# Mutating a minibinder against a recombinase domain protein

The target is a resolvase/invertase-type recombinase catalytic domain-containing protein from Streptomyces.

Target sequence: MTAPPPLAYIYDRCVTSNPALLDLRLAACTEYLAEQGWHGAGRFVDFGDDALTKGPRPEFDAMLRAMREAAGRERVCLVYDWGRLSHDLDHRQKFTDAVLATGAWLTTVGGQTVRAGAVPDGRLTAGPVIV

Starting binder: MYRLYFVFYLLKDLKNRKKPKYYEIEQDFDAPPSGALEEALRIIRESLKDFPGAYRFYSVREI

Predicted complex (target, then binder):
């Protein structure tokens, strides 16, 4: 048998009580994973304003737990856009790193993927400084 | 149709005196051959707004 398709975990963070916007984003994620031939492994939605939310993200944490329990399968965290992880860039980095630490990768519905990169710890040269 | 691949690190890691971690971004995009490099560089710049950092290597391949 060929390798099974990736397990896709949809994540969203809703900062409003408007269910129509959330429904549209979740539908886009569902359509995207179907287009890719991926297996839907769950939808995880946290509610709260990033600027006002001080507590844990229980649904994000549940997603990470499910991903760790499915180790051995290819797993992908699917978000509508990177802002669904957080619009605060420091928190976005933290949440991205948490997904990567499970061995999974991330993608948006636009098809931009993020993976843990190889560390080029070779010869140090005066590498380019990029703006 | 082209495939952009690039490796980058986050500026936050250098500011915190951490050894930088590298990340890979991949994105397929459509452009005429004469504009493929320009579009790839634009995507890199936009991506680095989402993940503030600096790229180390990139490639653009026709697919």
């Amino acid at each position: 048998m060929t390798a099974p398709p990736p397990l896709a975990y949809i994540y969203d963070r809703c900062v409003t009580s408007n269910p129509a916007l959330l429904d549209l984003r979740l539908a886009a994620c569902t359509e995207y994973l179907a287009e890719q031939g991926w297996h839907g492994a769950g939808r995880f939605v946290d509610f709260g304003d990033d600027a006002l939310t001080k507590g844990p993200r229980p649904e994000f944490d549940a997603m990470l737990r499910a991903m760790r329990e499915a180790a051995g399968r290819e797993r992908v965290c699917l978000v509508y856009d990177w802002g669904r992880l957080s619009h605060d860039l420091d928190h976005r980095q933290k949440f991205t790193d948490a997904v990567l630490a499970t061995g999974a990768w991330l993608t948006t519905v636009g098809g931009q993927t993020v993976r843990a990169g190889a560390v080029p710890d070779g010869r140090l040269t005066a590498g380019p400084v990029i703006v | 149709m082209y495939r952009l691949y690039f490796v980058f690190y986050l500026l936050k890691d250098l500011k915190n005196r951490k050894k930088p971690k590298y990340y890979e971004i991949e994105q397929d995009f459509d452009a005429p051959p004469s504009g493929a490099l320009e579009e790839a560089l634009r995507i890199i710049r936009e991506s680095l707004k989402d993940f503030p950092g600096a790229y180390r290597f990139y490639s653009v391949r026709e697919i």

Nothing here is measured in a lab: every structure is computed, and each mutant is judged by how its predicted interface scores.

## 1. Ile25Val/Pro32Ser

In the binder's second strand, Ile25 rests against target Gln112 and Val114, while loop residue Pro32 has no stable target contact. What does Ile25Val/Pro32Ser do?

The mutant scores about level with the starting design, which remains the reference. Val25 keeps Gln112 but loses Val114, Ser32 makes no contact, and binder Tyr58 now meets target Pro128. The shorter side chain seems tolerable here.

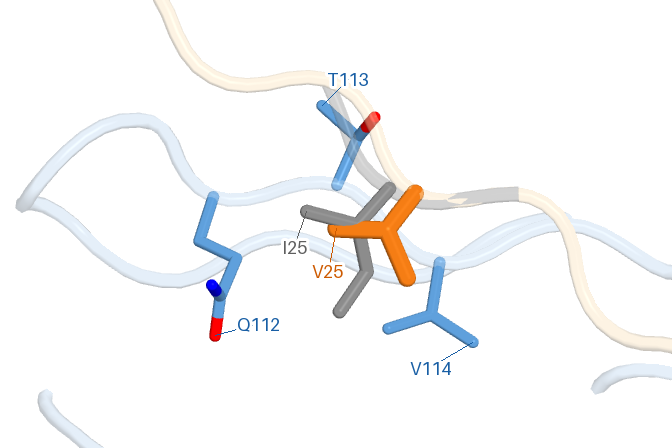
Ile25Val beside target Gln112, Thr113 and Val114, with the old side chain gray, the new one orange and target residues blue. These views use one predicted model apiece and draw its polar contacts as dashes; only those that persist from model to model count as bonds in the text.

## 2. Lys21His/Tyr22Ser

Loop residue Lys21 grazes target Asp97. Tyr22, in the second strand, pairs its backbone with target Gly117 and lies against Gly117, Val119 and Pro120. How does replacing both fare?

It scores below the reference. His21 only brushes target Gln93 and Asp97. Ser22 keeps the pairing and hydrogen-bonds to the backbone of target Ala118, but the ring's packing disappears, and binder Phe51 leaves target Thr96. Lost packing may explain the drop, though neither mutation is isolated.

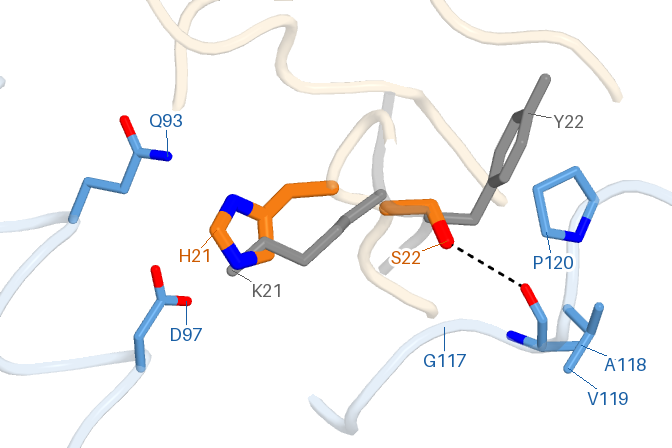
Lys21His/Tyr22Ser with target Gln93, Asp97 and Gly117 to Pro120.

## 3. Lys12Leu/Glu24Ala

Lys12, in the first helix, forms a salt bridge with target Asp90. Strand residue Glu24 pairs with the backbone of target Arg115 and touches Gly117. What if both become nonpolar?

The mutant scores far below the reference, with no reliable placement on the target. Leucine cannot form the salt bridge, and alanine offers little packing and no side-chain hydrogen bonds, so either could be responsible.

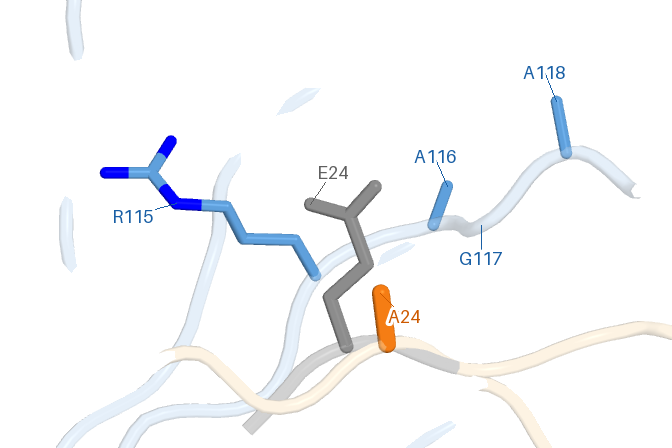
Glu24Ala beside target Arg115 to Ala118.

## 4. Tyr22Phe/Tyr55Leu

Tyr22 covers target Gly117, Val119 and Pro120, whereas Tyr55, in the third strand, has no lasting target contact. What follows from Tyr22Phe/Tyr55Leu?

This pair scores about even with the reference and is not kept. Phe22 retains the backbone pairing and touches Gly117 and Val119, while Leu55 stays uninvolved. The hydroxyl at position 22 appears dispensable.

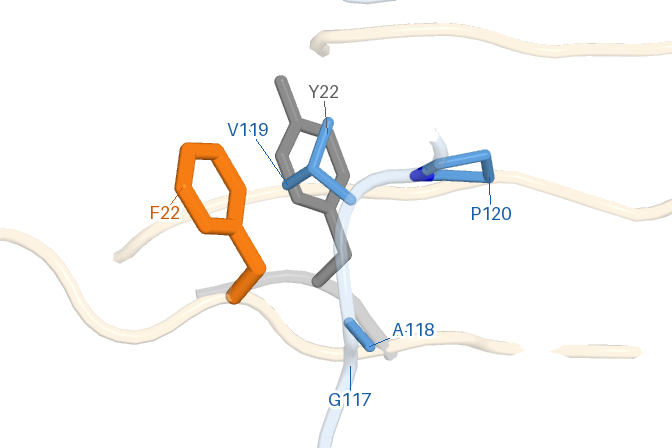
Tyr22Phe beside target Gly117 to Pro120.

## 5. Glu24Asp/Phe51Arg

Glu24 pairs with target Arg115, and the binder's loop residue Phe51 nestles among target Trp82, Arg92, Thr96 and Val114. How do a shorter acid and an arginine compare?

Together they score far below the reference, and the complex is no longer confidently predicted. Arginine would bring positive charge into a largely nonpolar site beside Arg92, but Asp24 may also contribute.

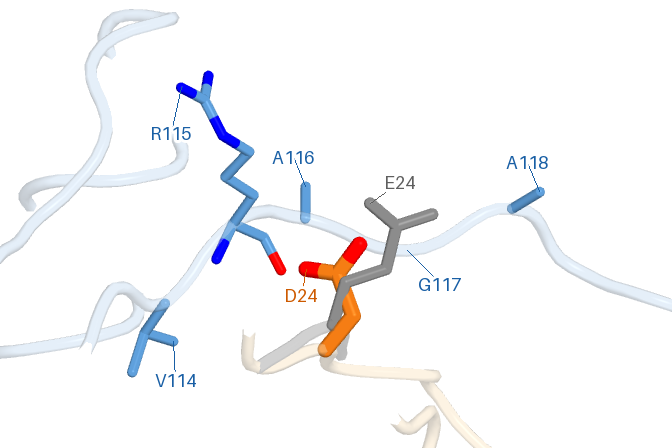
Glu24Asp overlaid on the reference pose, near target Val114 to Ala118.

## 6. Tyr22Phe/Leu37Glu

Tyr22 lies on target Gly117, Val119 and Pro120, while Leu37, in the second helix, has no steady partner on the target. What does Tyr22Phe/Leu37Glu give?

It scores above the reference and replaces it, carrying both mutations forward. Phe22 pairs with and touches only Gly117, Glu37 makes no contact, and binder Phe51 loses target Thr96. These contacts do not explain the gain. Comparison with mutant 4 hints that Glu37 helps, although the two also differ at position 55.

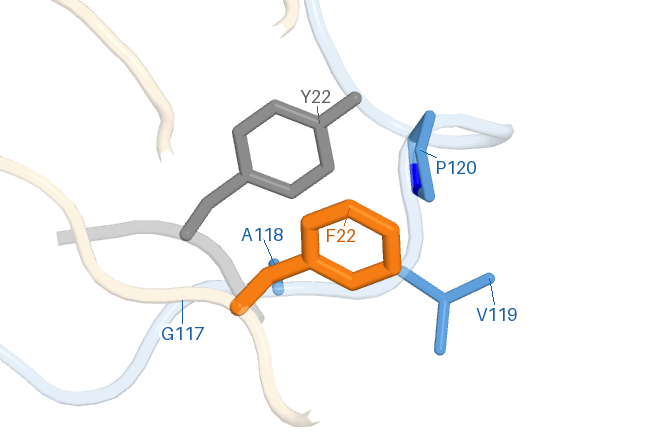
Tyr22Phe with target Gly117, Ala118, Val119 and Pro120.

## 7. Glu24Trp/Ile25His

Glu24 pairs with target Arg115, and Ile25 contacts target Gln112 and Val114. What happens with rings at both positions?

The result scores far below the reference, and its binding arrangement is uncertain. Bulky tryptophan and polar histidine may disturb the paired strands, separately or together.

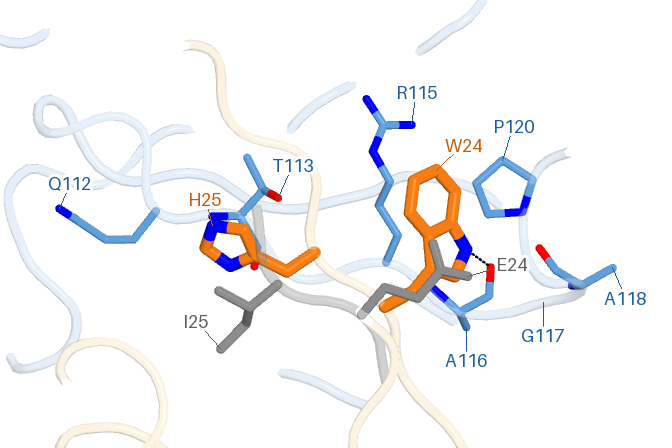
Glu24Trp/Ile25His near target Gln112, Thr113, Arg115 and Gly117.

## 8. Asp13Tyr/Phe51Met

Asp13, in the first helix, makes no stable target contact, while Phe51 sits against target Trp82, Arg92 and Val114. Where does this mutant land?

It scores far below the reference, without a dependable pose. Flexible methionine may be a poor substitute for a flat ring despite being hydrophobic, although an effect of Tyr13 cannot be excluded.

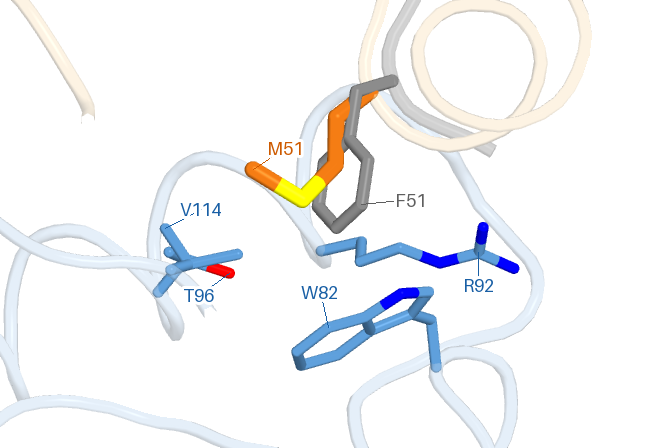
Phe51Met among target Trp82, Arg92, Thr96 and Val114.

## 9. Phe22Tyr/Glu24Trp

Phe22 and Glu24 pair with target Gly117 and Arg115, respectively. What comes of restoring tyrosine while introducing tryptophan?

The combination scores far below the reference. Trp24 keeps its pairing and leans on target Arg115 and Pro120, but Tyr22 loses its backbone bond and binder Tyr23 stops packing against target Asp97. Binder Arg56 and Phe57 newly reach target Gly127 and Leu124. Since earlier designs accommodate Tyr22, tryptophan's bulk is the likelier cause of this rearrangement.

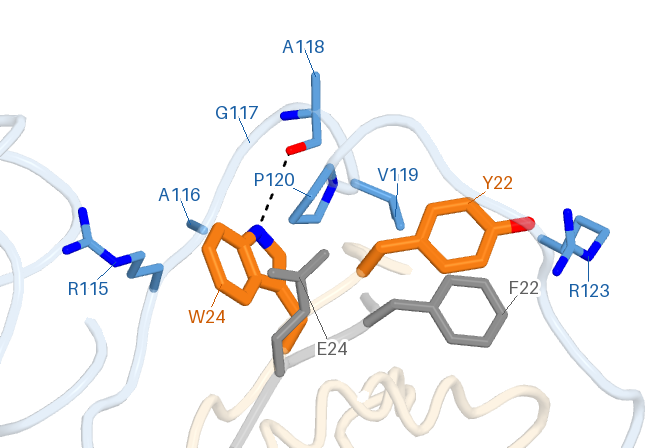
Phe22Tyr/Glu24Trp with target Arg115 to Pro120 and Arg123.

## 10. Glu24Asp/Val60Met

Glu24 contacts target Arg115 and Gly117, while third-strand Val60 has no regular target contact. What is the effect of Glu24Asp/Val60Met?

The mutant scores far below the reference and cannot be placed with confidence. Aspartate preserves the charge but suits strands poorly, which could account for both this result and mutant 5. Met60 might also disturb the fold.

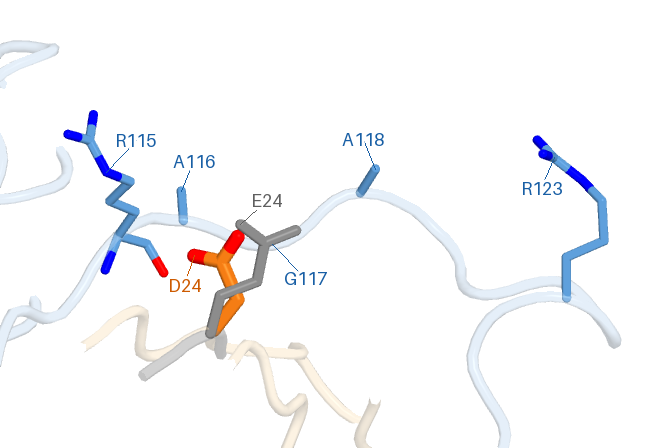
Glu24Asp near target Arg115 to Ala118 and Arg123.

## 11. Glu26His/Ser47Gln

Glu26, in the second strand, pairs with the backbone of target Thr113, and Ser47, in the second helix, hydrogen-bonds to target Gln112. How do histidine and glutamine fare?

They score far below the reference, leaving no trustworthy pose. Glutamine may be too long to reproduce serine's bond, or histidine may unsettle the strand pairing.

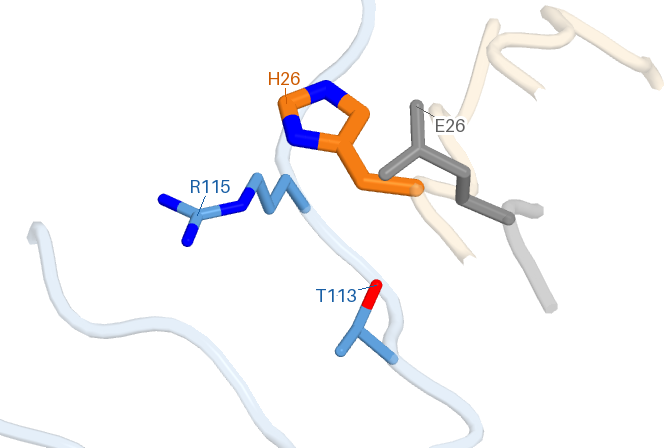
Glu26His beside target Thr113 and Arg115.

## 12. Tyr23Ile/Tyr58Phe

Second-strand Tyr23 hydrogen-bonds to target Asp97 and presses against Asp97 and Leu100. Third-strand Tyr58 has no stable target contact. What if both tyrosines go?

This mutant scores far below the reference, with its position on the target unresolved. Isoleucine lacks both the ring and the hydroxyl, making position 23 the likelier source.

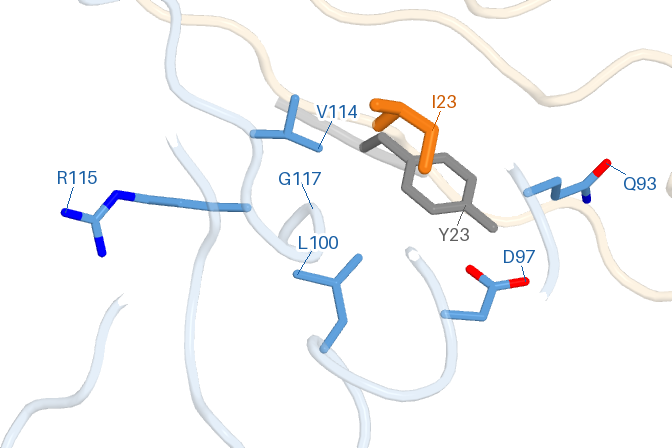
Tyr23Ile overlaid on the reference pose, near target Gln93, Asp97 and Leu100.

## 13. Tyr5Lys/Glu26Pro

Tyr5, in the first strand, has no consistent target contact, while Glu26 bonds through its backbone to target Thr113. What do lysine and proline change?

The pair scores far below the reference, and no convincing complex emerges. Proline lacks the backbone NH used in strand pairing and probably disrupts it. Lys5 could also weaken the binder's fold.

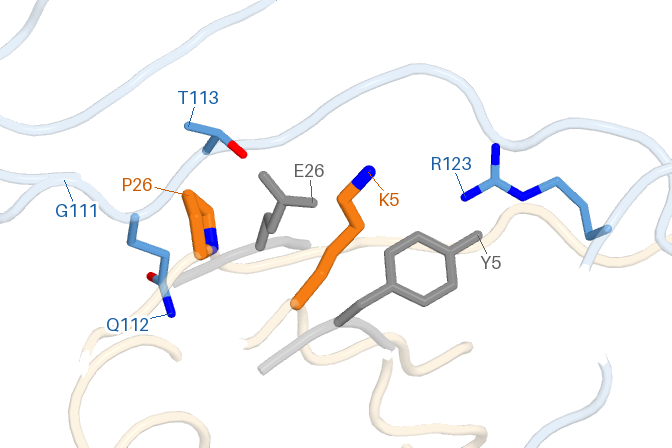
Tyr5Lys/Glu26Pro overlaid on the reference pose, with target Gly111 to Thr113 and Arg123.

## 14. Tyr23His/Ile43Tyr

Tyr23 engages target Asp97 and Leu100, and Ile43, in the second helix, just grazes target Gln112. How does Tyr23His/Ile43Tyr compare?

It scores far below the reference and has no reliable pose. Histidine may be too short to bond with Asp97 as tyrosine does, consistent with mutant 12, though Tyr43 could also crowd its neighbors.

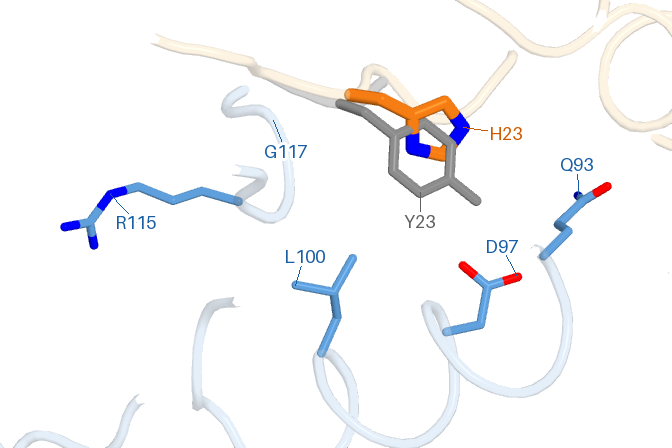
Tyr23His overlaid on the reference pose, beside target Gln93, Asp97 and Leu100.

## 15. Glu24Thr/Ser59Lys

Glu24 pairs with target Arg115 and touches Gly117, while third-strand Ser59 has no lasting target contact. What do threonine and lysine bring?

The mutant scores above the reference, and both mutations are kept. Thr24 pairs with both Arg115 and Gly117 and also hydrogen-bonds to the target backbone at Gly117 and Val119. Lys59 makes no contact. Threonine is compact, favors strands and carries a hydroxyl, a combination that alanine, aspartate and tryptophan lack. It plausibly drives the gain, but is not tested alone.

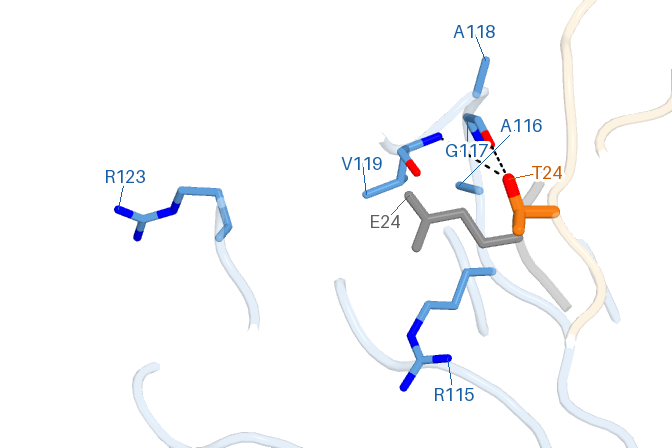
Glu24Thr with target Arg115 to Val119 and Arg123.

## 16. Ile25Val/Arg56Tyr

Ile25 rests on target Gln112 and Val114, and third-strand Arg56 has no stable target contact. What does this pair of mutations do?

It scores far below the new reference, with no confidently placed binder. Mutant 1 tolerates Val25, so suspicion falls on Tyr56 or the changed background. The contacts do not settle which.

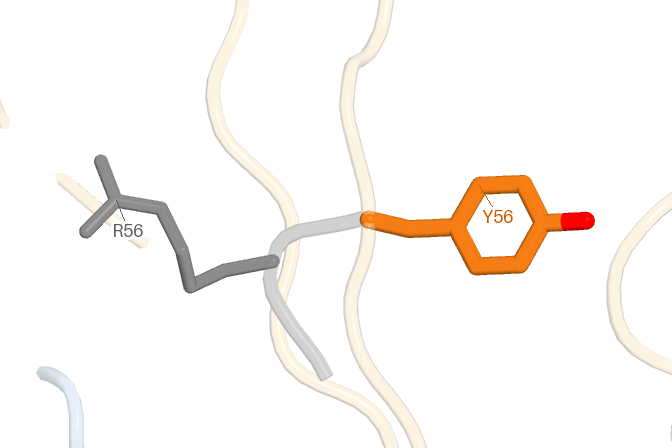
Arg56Tyr overlaid on the reference pose, with no target residue near enough to draw.

## What the target wants from a binder

The best design is mutant 15, which carries Tyr22Phe/Glu24Thr/Leu37Glu/Ser59Lys, scores above the start and has a confidently predicted interface.

Final binder: MYRLYFVFYLLKDLKNRKKPKFYTIEQDFDAPPSGAEEEALRIIRESLKDFPGAYRFYKVREI

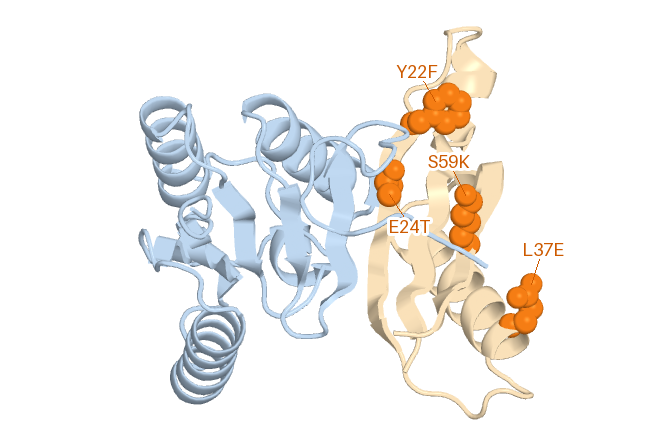
The final complex, with the target pale blue, the binder pale orange and side chains that differ from the start as orange spheres.

The predictions favor a binder strand whose positions 22, 24 and 26 pair with target Gly117, Arg115 and Thr113. Along it, they prefer an aromatic ring at 22, tyrosine at 23 for target Gln93, Asp97 and Leu100, threonine at 24, and a branched hydrophobic residue at 25, most safely isoleucine.

Beside the strand, the favored design hydrogen-bonds to target Gln112 through Gln27 and Ser47. It also sets Phe51 against target Trp82, Arg92 and Val114, with binder Asp50 forming a salt bridge to Arg92.

The predictions disfavor mutants with serine at 22, with alanine, aspartate or tryptophan at 24, with histidine at 25, with histidine or proline at 26, or without Tyr23 or Phe51. Because the mutations come in pairs, each of these preferences is an inference, and positions away from the interface cannot be assumed harmless.